Mutational analysis of a nanobody designed against a MoaF-related domain

The starting design is a 119-residue nanobody (VHH) modelled against a MoaF-related domain-containing protein from Gammaproteobacteria. All structures and binding effects described here are model predictions, and experiments might show otherwise.

Target: MKYLGKMVEYSYEVGEAYSIKFSQNHCTWLCTQGNMKGATGDELYSATEVASNVLFVSWLEGNGEVVSLVLNFDEMRIYCSYVEPAQGRHQWEGTISYWGPIK

Starting nanobody: EVQLVESGGGLVQPGGSLRLSCAASGFLFRLSHMSWVRQAPGKGLEWVSYITYNGDFTNYADSVKGRFTISRDNSKNTLYLQMNSLRAEDTASYYCARSLGHGGLLIVWGQGTLVTVSS

In silico complex, binder last:
């Protein structure tokens, strides 16, 4: 699966929406809807195709928080596990609205 | 227990300035991303600004960009918002909020601090 130079757009059921642009060493996420609209980050990530059209993406933020995503492009669904070292684990899911070349 | 206590609001003329403070306790402030949000009378919450746990990245809503500056002092567990060139549309209660990483959920605590911009 080729993901370099592509982007995904998605929304979580809790109300926020994001995009991620995948480059060789880093991904750039942007909050596109919700209270954090305009917030962005640039993260050193890993990605693995774990099944046909299913991408597992993860990164570690500088404060020790861990983001893990499952992007199912057949079903256009996203699943997120988000770990705070001092606060525990959060899990939520959503819908993918775009997968393709960076627009 | 998590506590966020905002202060520094008040009545100010258009074009004026205010500096808001947010005293934080009950969580690892120096490891937490923080935001300012505001609520104008009769309106919903509007995100204003975001700062990473170490201050390396900041961002602002378009409506305040160039006029407001977010900052933090991790040694004092305090978040700040410097508001310059205030306009009537900046009238709102201002709340600091803990942001989860990856642009996650905001936690709005406390009573907020009222900023009124009027002649």
């Amino acid at each position: 699966m080729k993901y370099l130079g592509k982007m995904v757009e998605y929304s979580y059921e809790v109300g926020e929406a994001y995009s991620i642009k995948f480059s060789q060493n880093h991904c750039t996420w942007l909050c596109t809807q919700g209270n954090m609209k305009g917030a962005t980050g640039d993260e050193l990530y890993s990605a693995t195709e774990v099944a046909s059209n299913v991408l597992f993406v993860s990164w570690l933020e500088g404060n020790g928080e861990v983001v893990s995503l499952v992007l199912n492009f057949d079903e256009m669904r996203i699943y997120c596990s988000y770990v705070e070292p001092a606060q525990g684990r959060h899990q939520w899911e959503g819908t993918i609205s775009y997968w393709g070349p960076i627009k | 227990e998590v506590q966020l206590v905002e202060s520094g609001g008040g009545l100010v003329q258009p074009g004026g300035s205010l500096r808001l403070s947010c005293a934080a306790s009950g969580f690892l402030f120096r490891l937490s991303h923080m935001s300012w949000v505001r609520q104008a009378p009769g309106k919903g919450l509007e995100w204003v600004s975001y700062i990473t746990y170490n201050g390396d990245f900041t961002n602002y809503a378009d409506s305040v960009k160039g006029r407001f500056t977010i900052s933090r002092d991790n040694s004092k567990n305090t978040l700040y918002l410097q508001m310059n060139s205030l306009r009537a549309e900046d009238t709102a209660s201002y709340y600091c909020a803990r942001s989860l990483g990856h642009g996650g959920l905001l936690i709005v605590w406390g009573q907020g601090t009222l900023v009124t911009v009027s002649s």

Numbering is sequential along each chain rather than by an antibody scheme. The nanobody's CDR3 lies against the target's strands, with Leu100 on target Tyr82 and His90, His102 on target Trp29, Trp59 and Val67, and Arg98 in a salt bridge with target Glu84. In CDR1, His33 hydrogen-bonds to target Glu61. Binder Leu31 and Tyr53 meet the target loop at Asn63, while binder Trp47, Tyr50, Asn59 and Leu106 cover target residues Asn35 to Gly38. Each round mutates the working design, the best nanobody so far.

Round 1. Ser99→Gln is predicted to improve binding greatly and is carried forward. This CDR3 residue trades a glancing contact with target Met36 for equally light ones with Glu16 and Asn35. Nearby, the binder's Gly103 backbone gains a hydrogen bond to target Glu16, although His33 loses its bond to target Glu61. Since the glutamine itself touches so little, the benefit may come from resettling the loop.

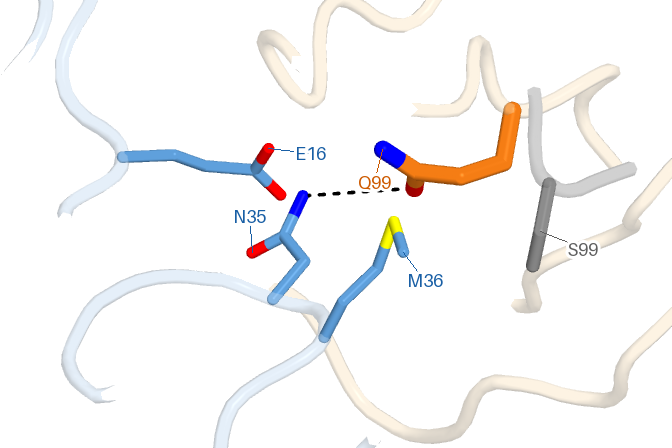
Ser99→Gln beside target Glu16, Asn35 and Met36, with the old side chain gray, the new one orange and target residues blue. Only one of the repeated predictions is pictured each time, with dashes for its possible hydrogen bonds; the text counts only contacts that most of the models share.

Round 2. With Phe57→Leu/Leu106→Tyr, computed binding goes down. In CDR2, Phe57 rests on target Gly38 and Ala39, whereas leucine shifts to Gly41. Tyr106 loses the leucine's faint contact with target Asn35, and the binder's His102 backbone loses hydrogen bonds to target Tyr18 and Trp92. A flat ring may suit the exposed glycine-alanine surface better, but neither mutation is isolated.

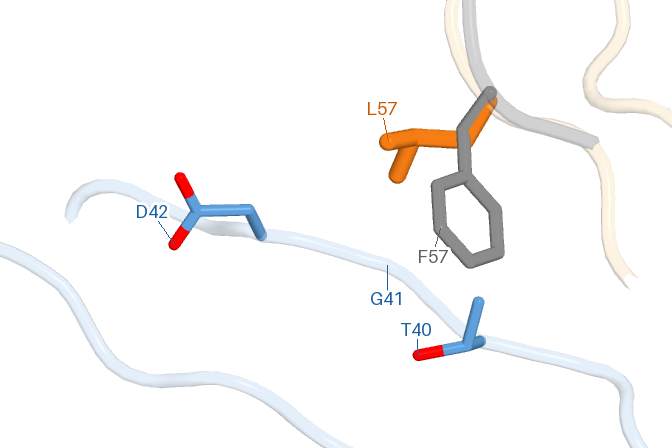
Phe57→Leu near target Thr40, Gly41 and Asp42, with the old binder laid onto the new pose.

Round 3. Leu31→Thr/Thr52→Asp/Gly101→Gln/Gly103→Ser is superior by the score and becomes the working design. Thr31 preserves the contacts with target Asn63, and position 52 stays off the interface. In CDR3, Gln101 lies against target Trp29 and Ser103 against target Trp92, replacing the glycines' backbone hydrogen bonds to Tyr82 and Glu16, respectively. Binder His33 gains a hydrogen bond to target Glu65. The added side chains plausibly fill space beside the tryptophans, though the credit belongs to the whole set.

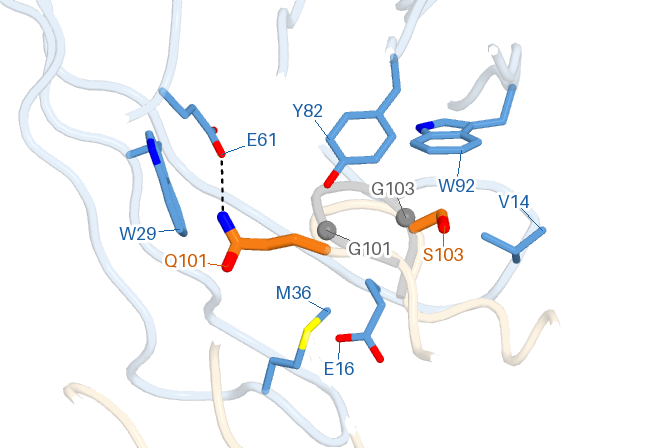
Gly101→Gln and Gly103→Ser with target Glu16, Trp29, Tyr82 and Trp92.

Round 4. Leu100→Asn/His102→Leu is predicted to impair binding severely. Leu100 nestles among target Tyr82, His90 and Trp92, of which the polar asparagine retains only Trp92. Leu102 still finds aromatic neighbours but lacks the histidine's contact with target Trp29 and its hydrogen bonds to Glu61 and Tyr18. The patch appears to favor a hydrophobic group at 100 and a polar ring at 102.

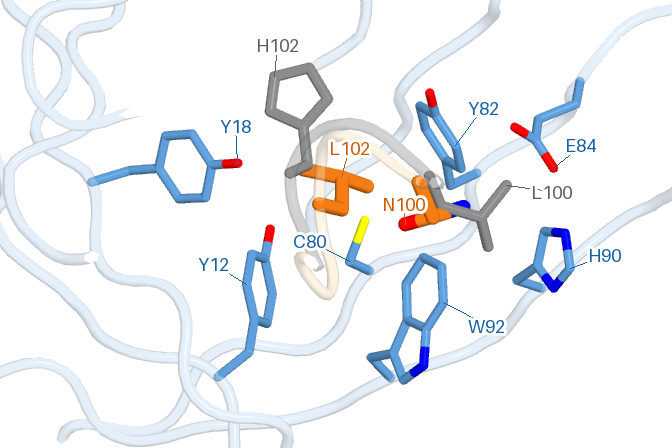
Leu100→Asn and His102→Leu among target Tyr18, Tyr82, His90 and Trp92.

Round 5. His33→Asn/Tyr53→Asn/Arg98→Tyr/Gly104→Phe is far inferior by the score. The mutations replace the binder's partners for target Glu65, Gly62, Asn63 and Glu84, and add a bulky ring near target Glu16 and Met36. The model cannot place this variant reliably, so the cause remains open.

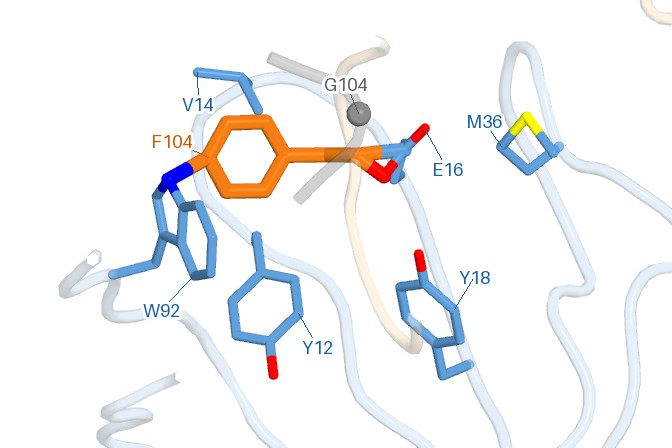
Gly104→Phe near target Val14, Glu16, Tyr18 and Met36.

Round 6. After His102→Asp/Ile107→Tyr, computed binding goes down sharply. Asp102 keeps the backbone hydrogen bond to target Tyr18 but loses Trp29 and Glu61, as leucine did. A carboxylate probably fits poorly among aromatic rings and near a glutamate. Tyr107 also gives up the isoleucine's slight contact with target Glu84 and may share the blame.

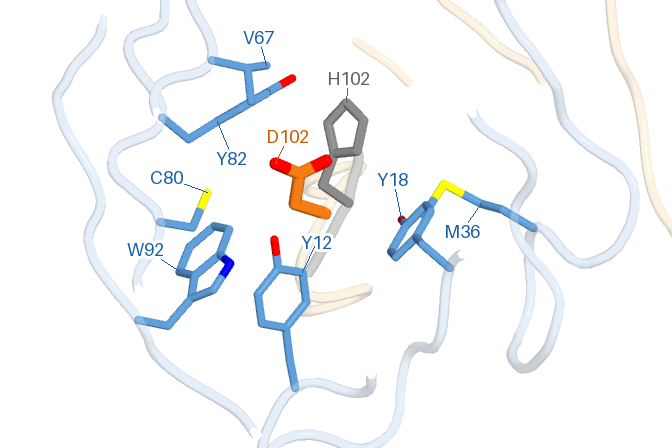
His102→Asp among target Tyr18, Val67, Tyr82 and Trp92.

Round 7. Phe27→Ser/Tyr53→Asn/Phe57→Tyr/Gly104→Asn is predicted to impair binding greatly. In the working design, Phe27 grazes target Gln87, Tyr53 covers target Gly62 and Asn63, and Phe57 covers target Met36, Gly38 and Ala39. With all three CDRs altered, the variant's placement is too uncertain to identify which contacts fail.

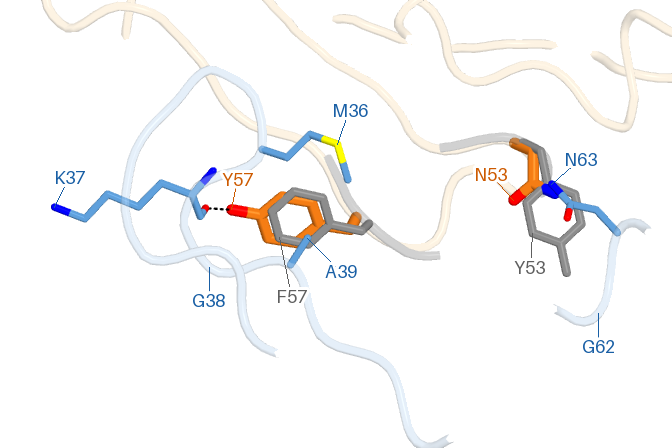
Phe57→Tyr and Tyr53→Asn with target Met36, Gly38, Ala39, Gly62 and Asn63.

Round 8. For His33→Asp/Gly104→Met, computed binding goes down steeply. Met104 adds contact with target Gly15 and Glu16, but Asp33 forfeits the hydrogen bond to target Glu65 and merely brushes Met36. Replacing a hydrogen-bond donor with an acid near that glutamate is a likely cost, although the methionine may also contribute.

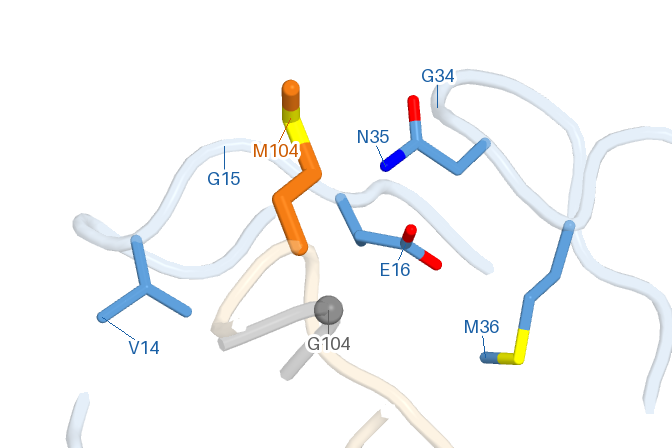
Gly104→Met beside target Val14, Gly15, Glu16 and Met36.

Round 9. Tyr53→Asn, on its own, is far inferior by the score. The tyrosine lies over target Gly62 and Asn63, whereas asparagine only skims Asn63. CDR1 loosens too, with Leu28 leaving target Gln87 and Thr31 losing its close fit against target Asn63. Asparagine seems to surrender the ring's contact without supplying a hydrogen bond in return.

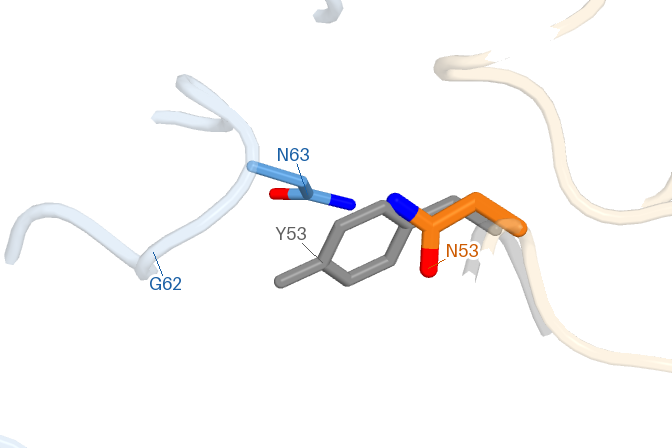
Tyr53→Asn beside target Gly62 and Asn63.

Round 10. Tyr50→Val/Tyr53→Asn/Phe57→Thr/Asn59→Glu is predicted to impair binding heavily. CDR2 loses the rings that cover target Met36 and its neighbours, along with the asparagine bonded to the backbone of target Asn35. No dependable complex emerges, and Tyr53→Asn could by itself account for the decline.

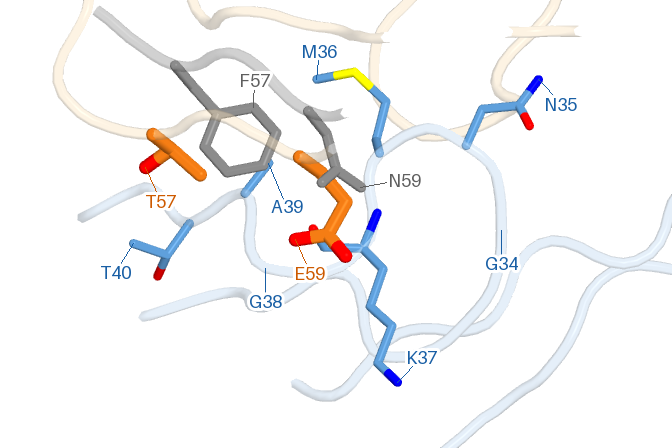
Phe57→Thr and Asn59→Glu along target residues Gly34 to Thr40.

Round 11. Thr31→Ser/Tyr53→Leu/Asn59→Glu/Gly104→Ser makes computed binding go down markedly. The first two mutations alter the residues facing target Asn63, and the third replaces the hydrogen-bond donor to the target's Asn35 backbone with an acid. The binding geometry is unresolved, so contacts cannot explain the result.

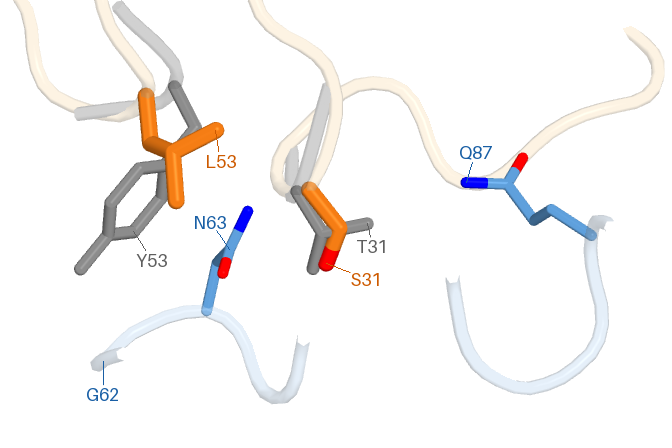
Thr31→Ser and Tyr53→Leu near target Gly62, Asn63 and Gln87, with the variant laid onto the earlier design's pose.

Round 12. Phe27→Tyr/Ser32→Asn/Arg98→Glu/Gly104→Ser is much inferior by the score. Glu98 puts a negative charge next to target Glu84, where arginine forms a salt bridge, and repulsion is a plausible penalty. Tyr27 and Asn32 make little or no contact, and binder Leu28 leaves target Gln87. A new hydrogen bond from Ser104 to the target's Val14 backbone does not rescue the combination.

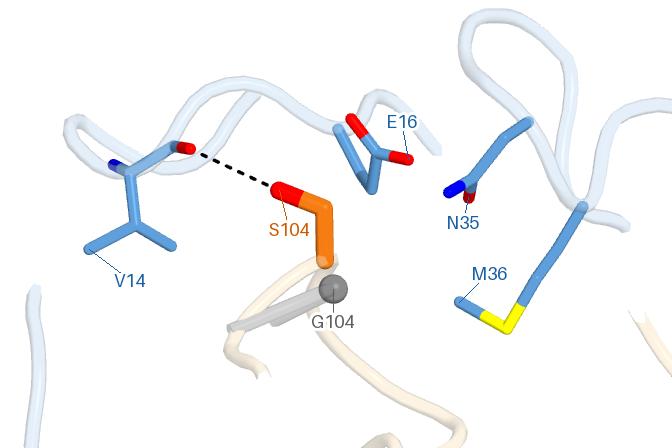
Gly104→Ser with target Val14, Glu16, Asn35 and Met36.

Round 13. Leu28→Gln/Thr31→Asn/Tyr50→Leu/Ser103→Lys is predicted to impair binding substantially. The original residues contact target Gln87, Asn63, Met36 and Trp92, respectively, so the changes span the interface. The model gives no trustworthy arrangement from which to separate their effects.

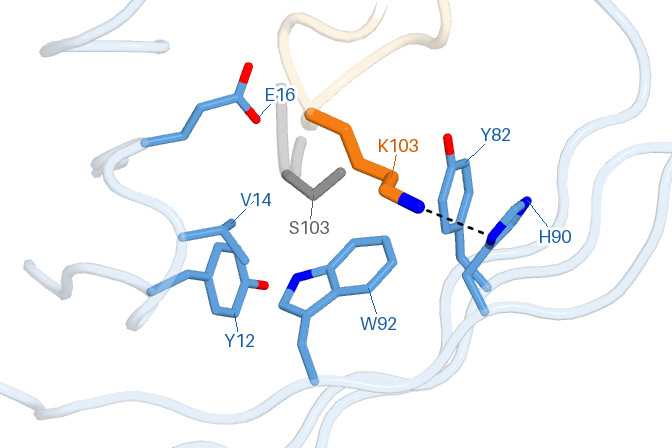
Ser103→Lys near target Tyr12, Glu16, Tyr82 and Trp92.

Round 14. With Gln99→Tyr/Ser103→Ile, computed binding goes down by a wide margin. Yet Tyr99 hydrogen-bonds to target Glu16 and leans on Met36, while Ile103 extends the serine's contact with target Trp92 to Tyr12 and Tyr82. Meanwhile, binder Leu100 loses target Trp92 and Leu105 loses target Val14. The larger side chains may gain their contacts by displacing their neighbours.

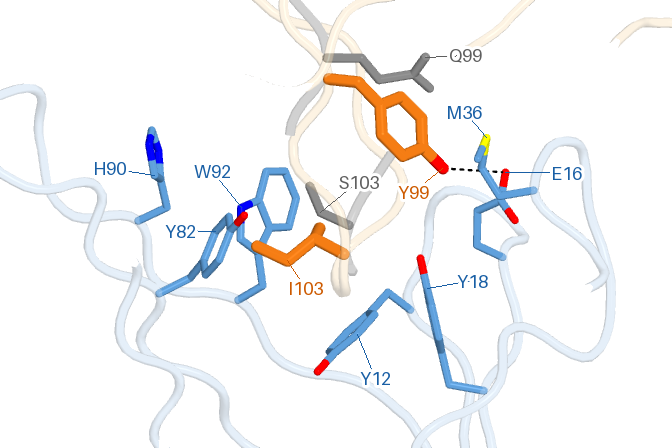
Ser103→Ile and Gln99→Tyr with target Tyr12, Glu16, Met36, Tyr82 and Trp92.

Round 15. Tyr53→Ser/Arg98→Asn is predicted to improve binding and is adopted as the working design. Ser53 hydrogen-bonds to target Asn63, which asparagine at this position did not do. Asn98 gives up the salt bridge and only lightly meets target Glu84 and Gln87. CDR1 shifts, bringing Leu28 and Thr31 onto target Pro85. Neither the ring nor the salt bridge is therefore essential in the model, although the gain cannot be assigned to either mutation.

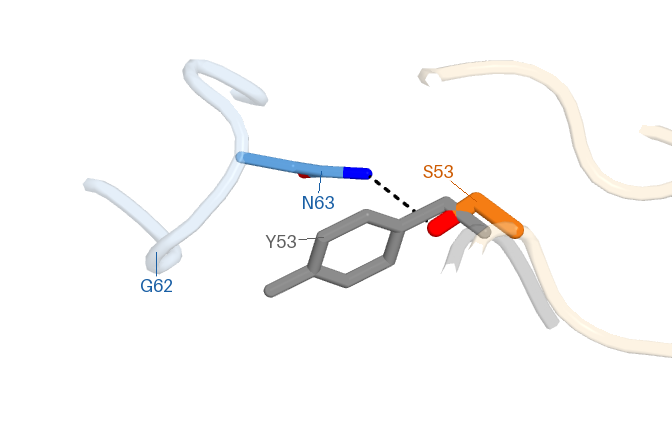
Tyr53→Ser beside target Gly62 and Asn63.

Round 16. Ser103→Lys alone is far inferior by the score. Ser103 now sits against target Trp92, with its backbone hydrogen-bonded to target Tyr18 and to the Glu16 backbone. The lysine variant cannot be positioned with any certainty, but a long, charged side chain probably does not fit this snug site.

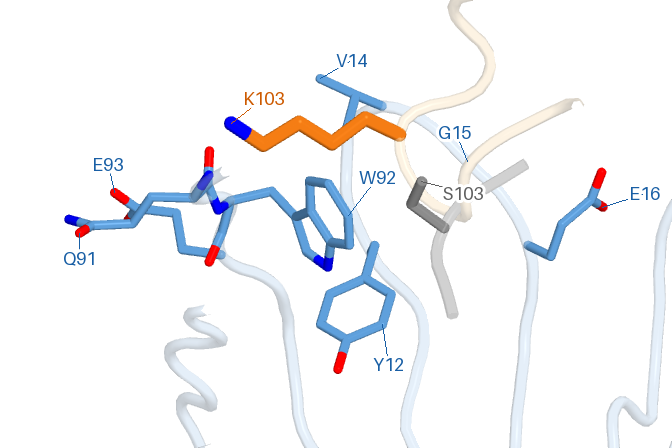
Ser103→Lys near target Tyr12, Glu16 and Trp92, with the variant laid onto the earlier design's pose.

Round 17. His33→Ile/Ser103→Asn sends computed binding down considerably. Isoleucine cannot reproduce the histidine's hydrogen bond to target Glu65, and asparagine adds bulk beside target Trp92. Either could be responsible, as the modelled complex is too doubtful to distinguish them.

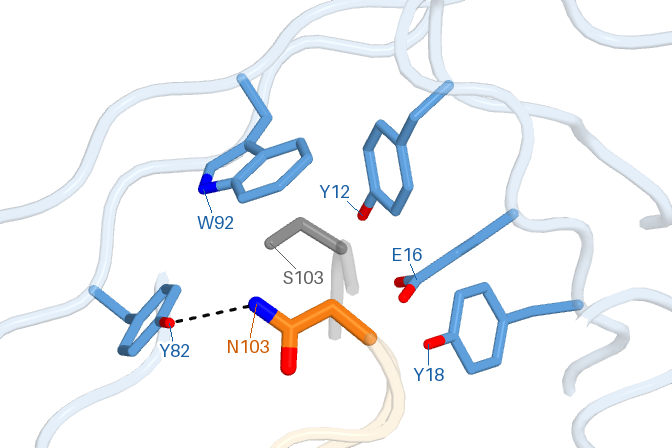
Ser103→Asn near target Glu16, Tyr18, Tyr82 and Trp92.

The best design overall is that of round 15, carrying Leu31→Thr/Thr52→Asp/Tyr53→Ser/Arg98→Asn/Ser99→Gln/Gly101→Gln/Gly103→Ser. Its predicted binding is far better than that of the start, and its interface is modelled with confidence.

Final nanobody: EVQLVESGGGLVQPGGSLRLSCAASGFLFRTSHMSWVRQAPGKGLEWVSYIDSNGDFTNYADSVKGRFTISRDNSKNTLYLQMNSLRAEDTASYYCANQLQHSGLLIVWGQGTLVTVSS

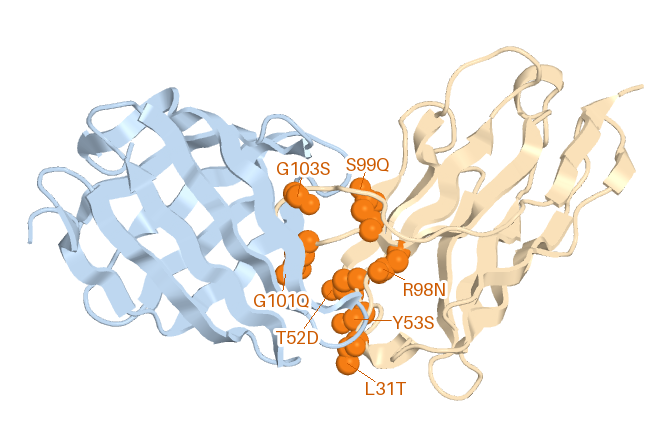
The whole final complex, with the target pale blue, the binder pale orange and side chains that differ from the start as orange spheres.

For this target, the predictions favor a CDR3 fitted closely to the aromatic strand surface. Hydrophobic Leu100 sits among target Tyr82, His90 and Trp92. Gln101 and His102 combine contact with target Trp29 and hydrogen bonds to Glu61, with Gln101 also reaching Glu65. A small serine at 103 fits beside target Trp92 while its backbone bonds to Glu16 and Tyr18. Glutamine is preferred to serine at 99, apparently indirectly.

Around this core, the favored binder offers His33 as a hydrogen-bond partner for target Glu65, the Thr31 backbone and Ser53 for target Asn63, and Leu28 for target Pro85 and Ala86. The rings of Tyr50 and Phe57 cover target Met36, and Asn59 bonds to the target's Asn35 backbone.

The clearest predicted liabilities, each tested alone, are asparagine at 53 and lysine at 103. Combined mutations also argue, less directly, against acids at 33, 98 and 102 near the target's glutamates, residues larger than serine at 103, and replacing Gly104. Extra contacts are not favored when they come at the expense of the existing CDR3 fit.